Engineer: The target is the small subunit of phenylpropionate dioxygenase from Aurantiacibacter atlanticus: MSESDQKEIEAFLARESMYADESRYSDWESLVDDDMVYWVPTLDGARYEPGEKISIIFDNRSRVATRIRQLNTGTRHSQVPVSPMVRVQSNFLIEQIGEEEFSVKCNQVLHEYRIQSTRDLYTWPARVEYKLRRKPDGFRMYFKGVYLIAGSDALPGLPFII

The starting design is an 88-residue minibinder: SELREFLELLLDVMRYYLKKKNPGVLDVFEDGKDEVEERIDSADPKEFLEEQEEHLESMREDMDEDDEEFKKLFKKAMKKLKKLKKEN

In silico complex, binder last:
Amino acid sequence: MSESDQKEIEAFLARESMYADESRYSDWESLVDDDMVYWVPTLDGARYEPGEKISIIFDNRSRVATRIRQLNTGTRHSQVPVSPMVRVQSNFLIEQIGEEEFSVKCNQVLHEYRIQSTRDLYTWPARVEYKLRRKPDGFRMYFKGVYLIAGSDALPGLPFII
Amino acid sequence: SELREFLELLLDVMRYYLKKKNPGVLDVFEDGKDEVEERIDSADPKEFLEEQEEHLESMREDMDEDDEEFKKLFKKAMKKLKKLKKEN
Repeated sequence: MSESDQKEIEAFLARESMYADESRYSDWESLVDDDMVYWVPTLDGARYEPGEKISIIFDNRSRVATRIRQLNTGTRHSQVPVSPMVRVQSNFLIEQIGEEEFSVKCNQVLHEYRIQSTRDLYTWPARVEYKLRRKPDGFRMYFKGVYLIAGSDALPGLPFII
Repeated sequence: SELREFLELLLDVMRYYLKKKNPGVLDVFEDGKDEVEERIDSADPKEFLEEQEEHLESMREDMDEDDEEFKKLFKKAMKKLKKLKKEN
């Protein structure tokens, strides 16, 4: 893997994060390849009590399109400000796993300020994994896995891309 | 438990689907499923079951209608799902 490859991948990840943080969901969707899998295998992982809320995101490309359409409808029709958010990714491990395919592992902390409800800062720490494919016009992701270590809400109802 | 039994059927469907549609993610799928398996006995059955029907349908819609092995796996998982939804 070349230094140029690494820089291009880091730029892709920065764009993915920026689009998600800024609620630019159509731009985020443009980063997705036709065989995309968006995988969030569990939520609310810090508590071990009966009746615990456990939710899975397992989206193929079609379900991603539906999710993006729903998110865009919510941001357009709510007339309330979208919650400000920022995520930081670090501790990147980038490996070439095929001629044009790469694996990325990193840590992620997302901060969400729920200005319209509790006016509290919510934090979503996770391990994140991507699989990326080089295309003539740049990279596309065909996998995003988010492994939350703590969270506060059910995944299907999240008003953002985690 | 009954919910754990359903989870195993669901994971069989997901694994087969990925083998056909995105085999490059099988390794990360196998790693991530352990999180769900560890926590399934604590889950609220009603919410969990409702979510999984949507996942099953999305996979079915994307699979070739001629894939008999997928249809077999899908039918087993969906039958168990519907039984559990009635009981919860």

Where do they meet?

Analyst: The binder's first three helices and their connecting loops cover the target's long loop from P41 to I56, neighboring strand residues such as W39, F58, K131 and F143, and helical R63. All structures and outcomes here are model predictions, plausible but unverified by measurement.

Engineer: What does N22V do, in the loop after the binder's first helix?

Analyst: Predicted affinity is about unchanged. Valine still touches target D35 and V37 but gives up asparagine's hydrogen bonds to the backbone of target D35 and Y142, which therefore seem dispensable. The starting design remains the running best.

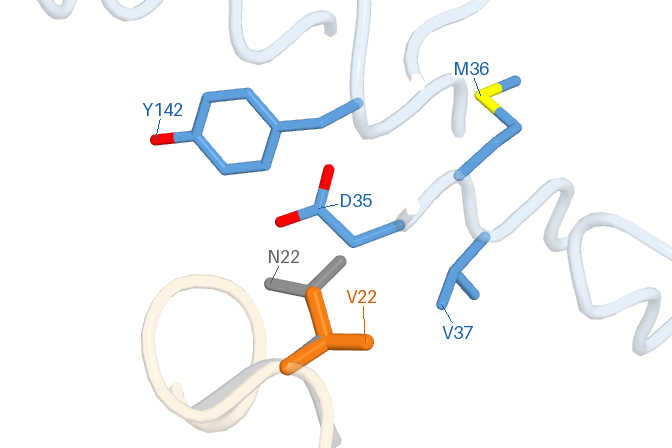
N22V beside target D35, V37 and Y142, with the old side chain gray, the new one orange and target residues blue. Throughout, dashed lines are the polar contacts of just the one model drawn; the text follows the consensus of the predictions, so the two can differ.

Engineer: And E54Q, in the third helix?

Analyst: It is computed to be neutral. The salt bridge to target R63 becomes a hydrogen bond, apparently an adequate substitute.

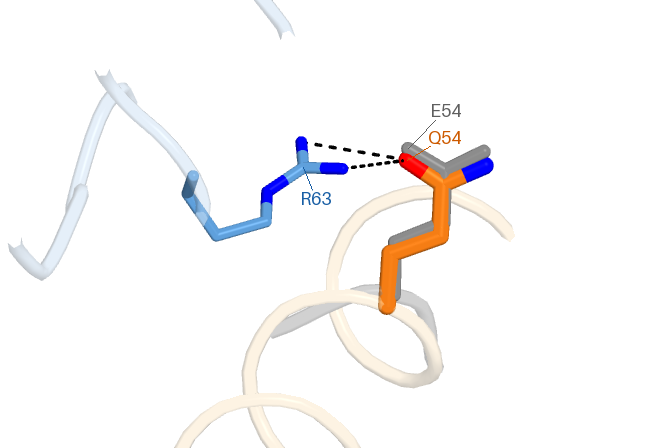
E54Q with target R63.

Engineer: What about N22L?

Analyst: Predicted affinity holds level. Leucine rests against target D35, V37 and Y142 without asparagine's hydrogen bonds. As with valine, nonpolar contact seems to serve about equally well.

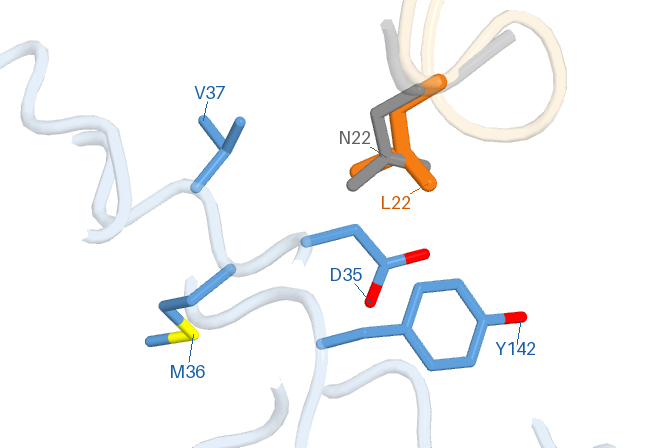
N22L with target D35, V37 and Y142.

Engineer: How does V36A fare, in the second helix?

Analyst: Predicted affinity falls. Valine touches target P41 and I56, whereas alanine reaches only I56, and nearby backbone hydrogen bonds to target E52 disappear. The smaller side chain probably supports the target's loop less well.

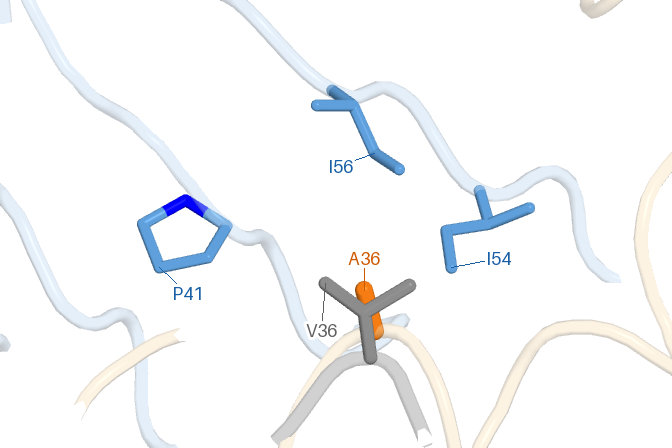
V36A with target P41, I54 and I56.

Engineer: And M59A, in the third helix?

Analyst: That mutant underperforms badly in silico. Methionine lies against target F58, while alanine only grazes target N60. Binder Y17 loses F58 too, suggesting that methionine helps hold a hydrophobic cluster around the ring.

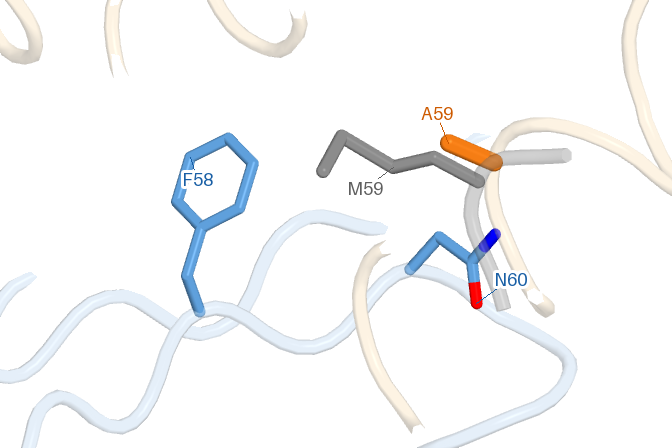
M59A with target F58 and N60.

Engineer: What happens with D44L, in the loop before the third helix?

Analyst: The swap is computed to be unfavorable. Aspartate's backbone hydrogen-bonds to that of target E52, but leucine makes no lasting contact. The binder moves, bringing its E51 near the like-charged target D59. A hydrophobic side chain may suit this polar stretch poorly.

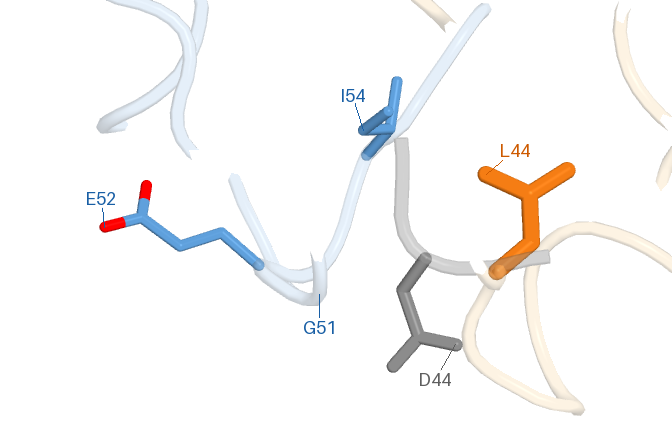
D44L with target G51, E52 and I54.

Engineer: How about F29Y, in the second helix?

Analyst: Predicted affinity is far lower. Phenylalanine sits against target W39, but with tyrosine the binder cannot be placed reliably, so its new contacts are unknown. The added hydroxyl may be hard to accommodate in a close, nonpolar fit.

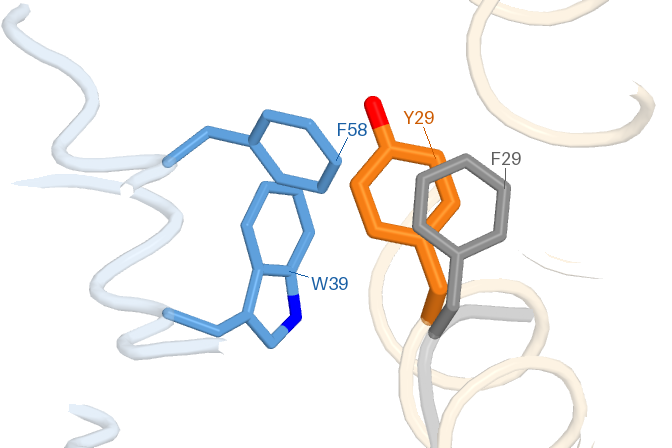
F29Y laid onto the earlier design's pose, with target W39 and F58.

Engineer: What does R39E do, in the same helix?

Analyst: It underperforms in silico. Arginine forms a salt bridge with target E52 and a hydrogen bond to the backbone of target G45. Glutamate merely brushes that loop, and binder S42 and D44 lose their backbone bonds to it. The acidic loop probably prefers a positive partner here.

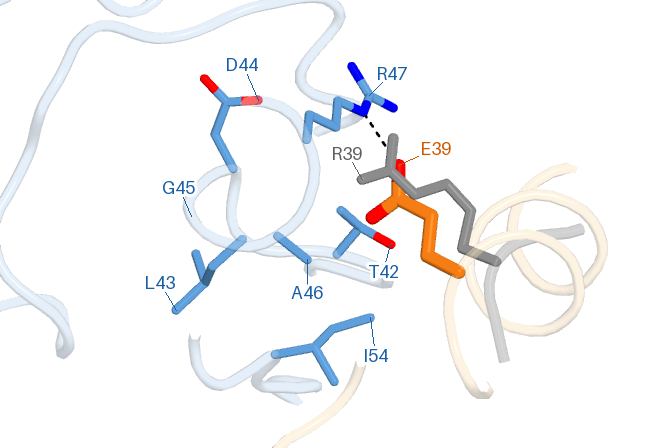
R39E with target T42, D44, G45, A46 and R47.

Engineer: And M14Y, in the first helix?

Analyst: There is little change in predicted affinity. Tyrosine touches target F58 just as methionine does, so there seems to be room for a ring.

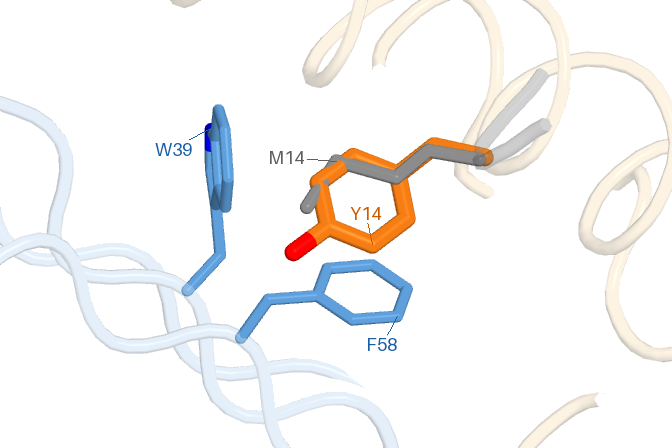
M14Y with target W39 and F58.

Engineer: What about D62N, in the third helix?

Analyst: Predicted affinity falls. Both side chains only skim target N60. Binder H55 loses its contact with target I56, but the same happens with M14Y at no clear cost, so the contacts leave this unexplained.

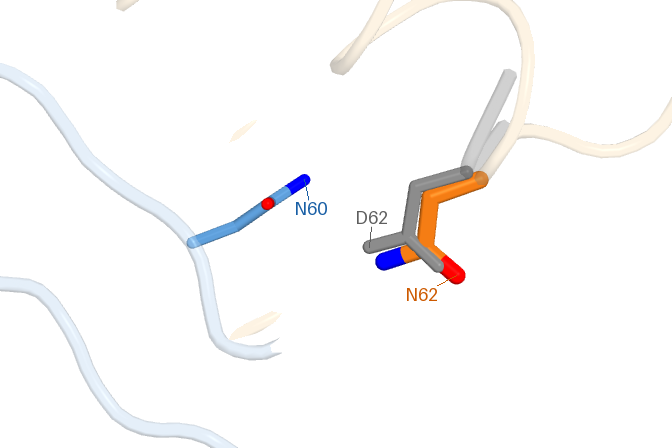
D62N with target N60.

Engineer: How does L18A fare, in the first helix?

Analyst: It is computed to be unfavorable. Leucine reaches target F58, while alanine has no stable contact, and binder S42 loses its backbone bonds to the target loop. Covering F58 from here likely takes more bulk than a methyl group.

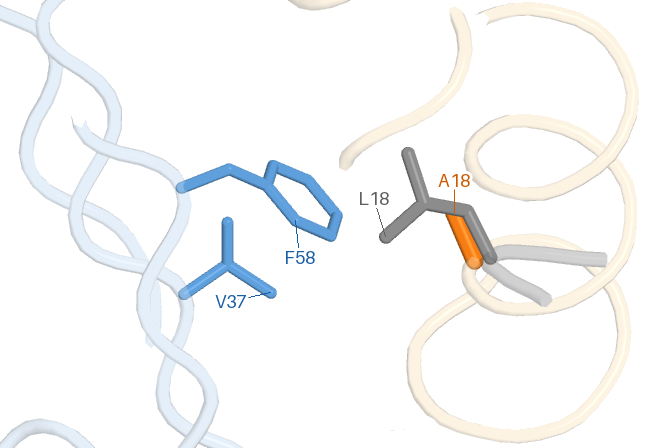
L18A with target V37 and F58.

Engineer: And S42Q, at the end of the second helix?

Analyst: Predicted affinity stays about the same. Serine's backbone bonds to target G51 and E52 give way to glancing contacts with those residues and Y48. Those bonds alone evidently don't decide the outcome.

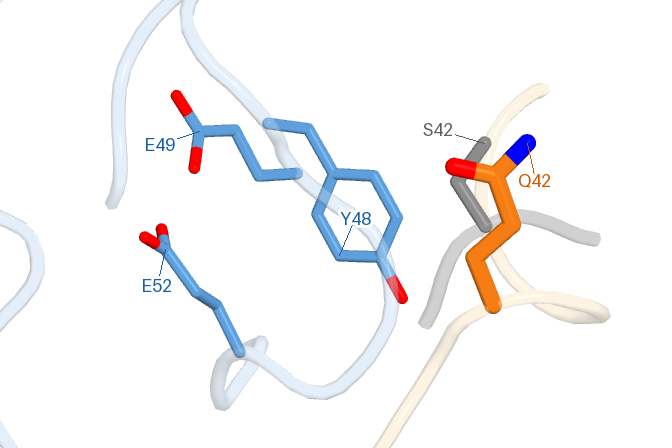
S42Q with target Y48, E49 and E52.

Engineer: What does F29M do?

Analyst: Predicted affinity falls sharply. Methionine keeps target W39 and adds F58, but the binder repositions, losing its D27 salt bridge to target K131 and the backbone bonds from its S42. Taken with tyrosine, this suggests a need for phenylalanine's flat, wholly nonpolar ring.

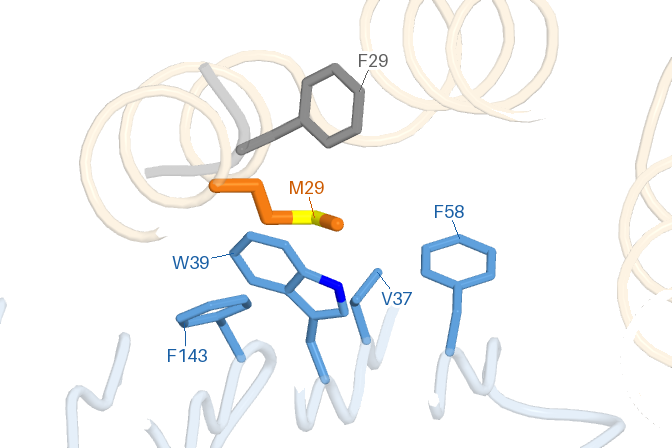
F29M with target V37, W39, F58 and F143.

Engineer: How about F48V, in the third helix?

Analyst: The mutant performs on a par with the running best in silico. Contact moves from target I56 to I54, plausibly an even hydrophobic trade.

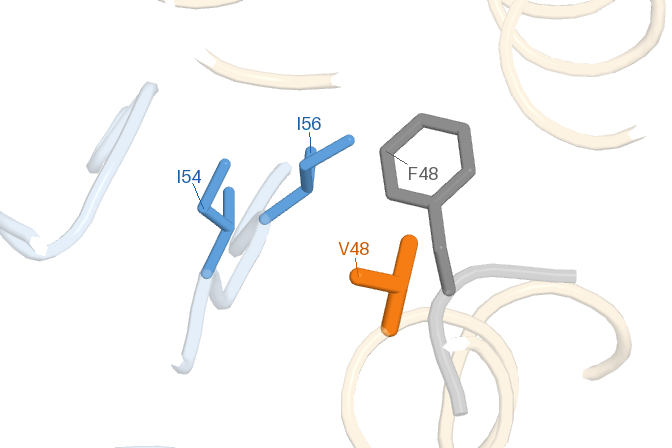
F48V with target I54 and I56.

Engineer: And D44E?

Analyst: Predicted affinity rises, and this mutant becomes the running best. Glutamate keeps the backbone bond to target E52 and adds contact with target G51, while binder S42 gains a hydrogen bond to that same E52. Given leucine's result, the benefit may come from extra reach with the charge retained.

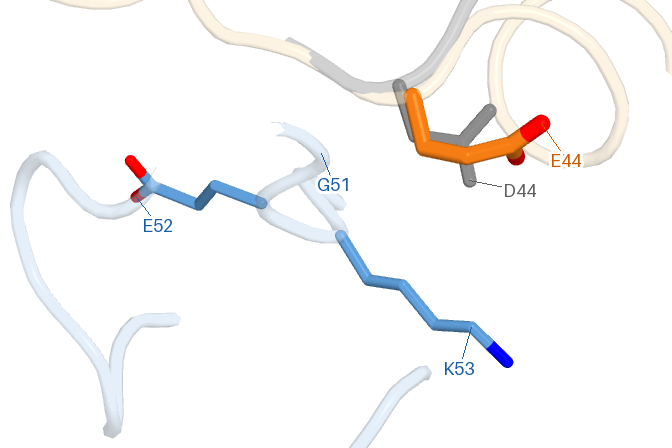
D44E with target G51, E52 and K53.

Engineer: With D44E carried forward, what does V36I do?

Analyst: It is computed to be neutral, so valine stays. Isoleucine keeps target P41 and I56 and exchanges T42 for W39. A slightly larger hydrophobic side chain seems to fit without helping.

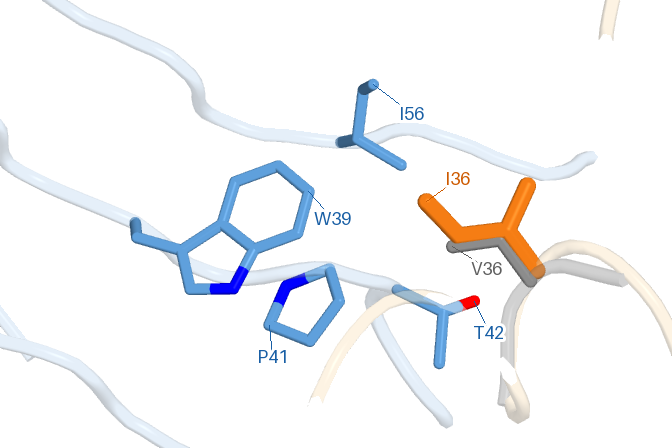
V36I with target W39, P41, T42 and I56.

Engineer: And V36T?

Analyst: Predicted affinity is much lower. Threonine fails to hold valine's contacts with target P41, T42 and I56, and binder R39 loses a salt bridge to target D44. The two side chains have similar shapes, so the likely problem is a hydroxyl on a nonpolar patch.

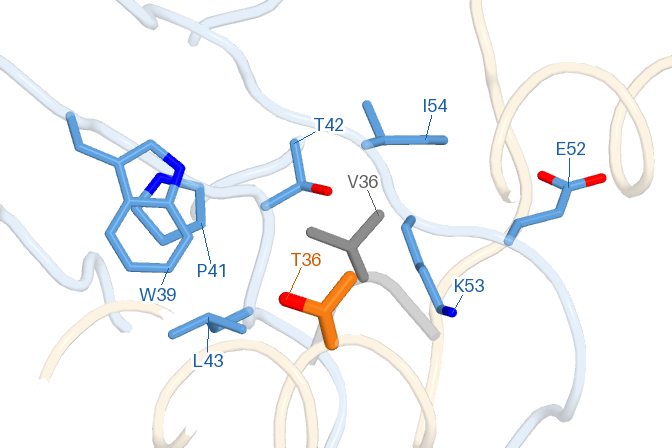
V36T with target W39, P41, T42 and I54.

Engineer: What about V28E, early in the second helix?

Analyst: It outperforms the running best in silico and is kept. Glutamate preserves valine's contacts with target K131 and F143, forms a salt bridge with K131 as binder D27 loses its own, and hydrogen-bonds through its backbone to target W39. These gains apparently outweigh its closeness to the negative target E129.

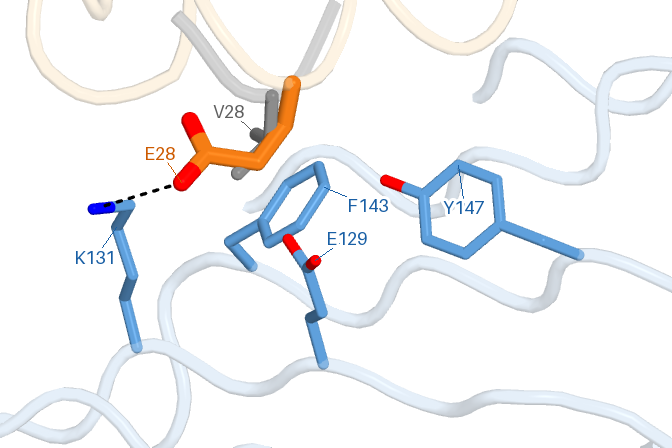
V28E with target E129, K131, F143 and Y147.

Engineer: Which design is best overall?

Analyst: V28E/D44E, with a confidently modelled interface and predicted affinity far higher than the starting design's. Its sequence is: SELREFLELLLDVMRYYLKKKNPGVLDEFEDGKDEVEERIDSAEPKEFLEEQEEHLESMREDMDEDDEEFKKLFKKAMKKLKKLKKEN

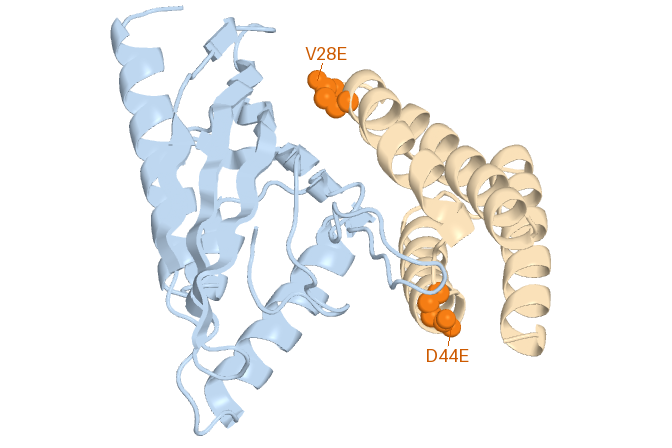
The final complex, with the target pale blue, the binder pale orange and the changed side chains, E28 and E44, as orange spheres.

Engineer: So what does this target want from a binder?

Analyst: The predictions favor a well-filled hydrophobic core: binder L18 and M59 against target F58, binder F29 against target W39, and valine or isoleucine at binder position 36 against target P41 and I56. Around it they favor glutamate at binder 28, facing target K131, and glutamate at 44 and arginine at 39 along the target's long loop. Binder positions 14, 22, 42, 48 and 54 tolerate the swaps tried.

They disfavor alanine at binder 18, 36 or 59, threonine at 36, and either tyrosine or methionine at 29. They also argue against glutamate at 39, leucine at 44 and, for unclear reasons, asparagine at 62.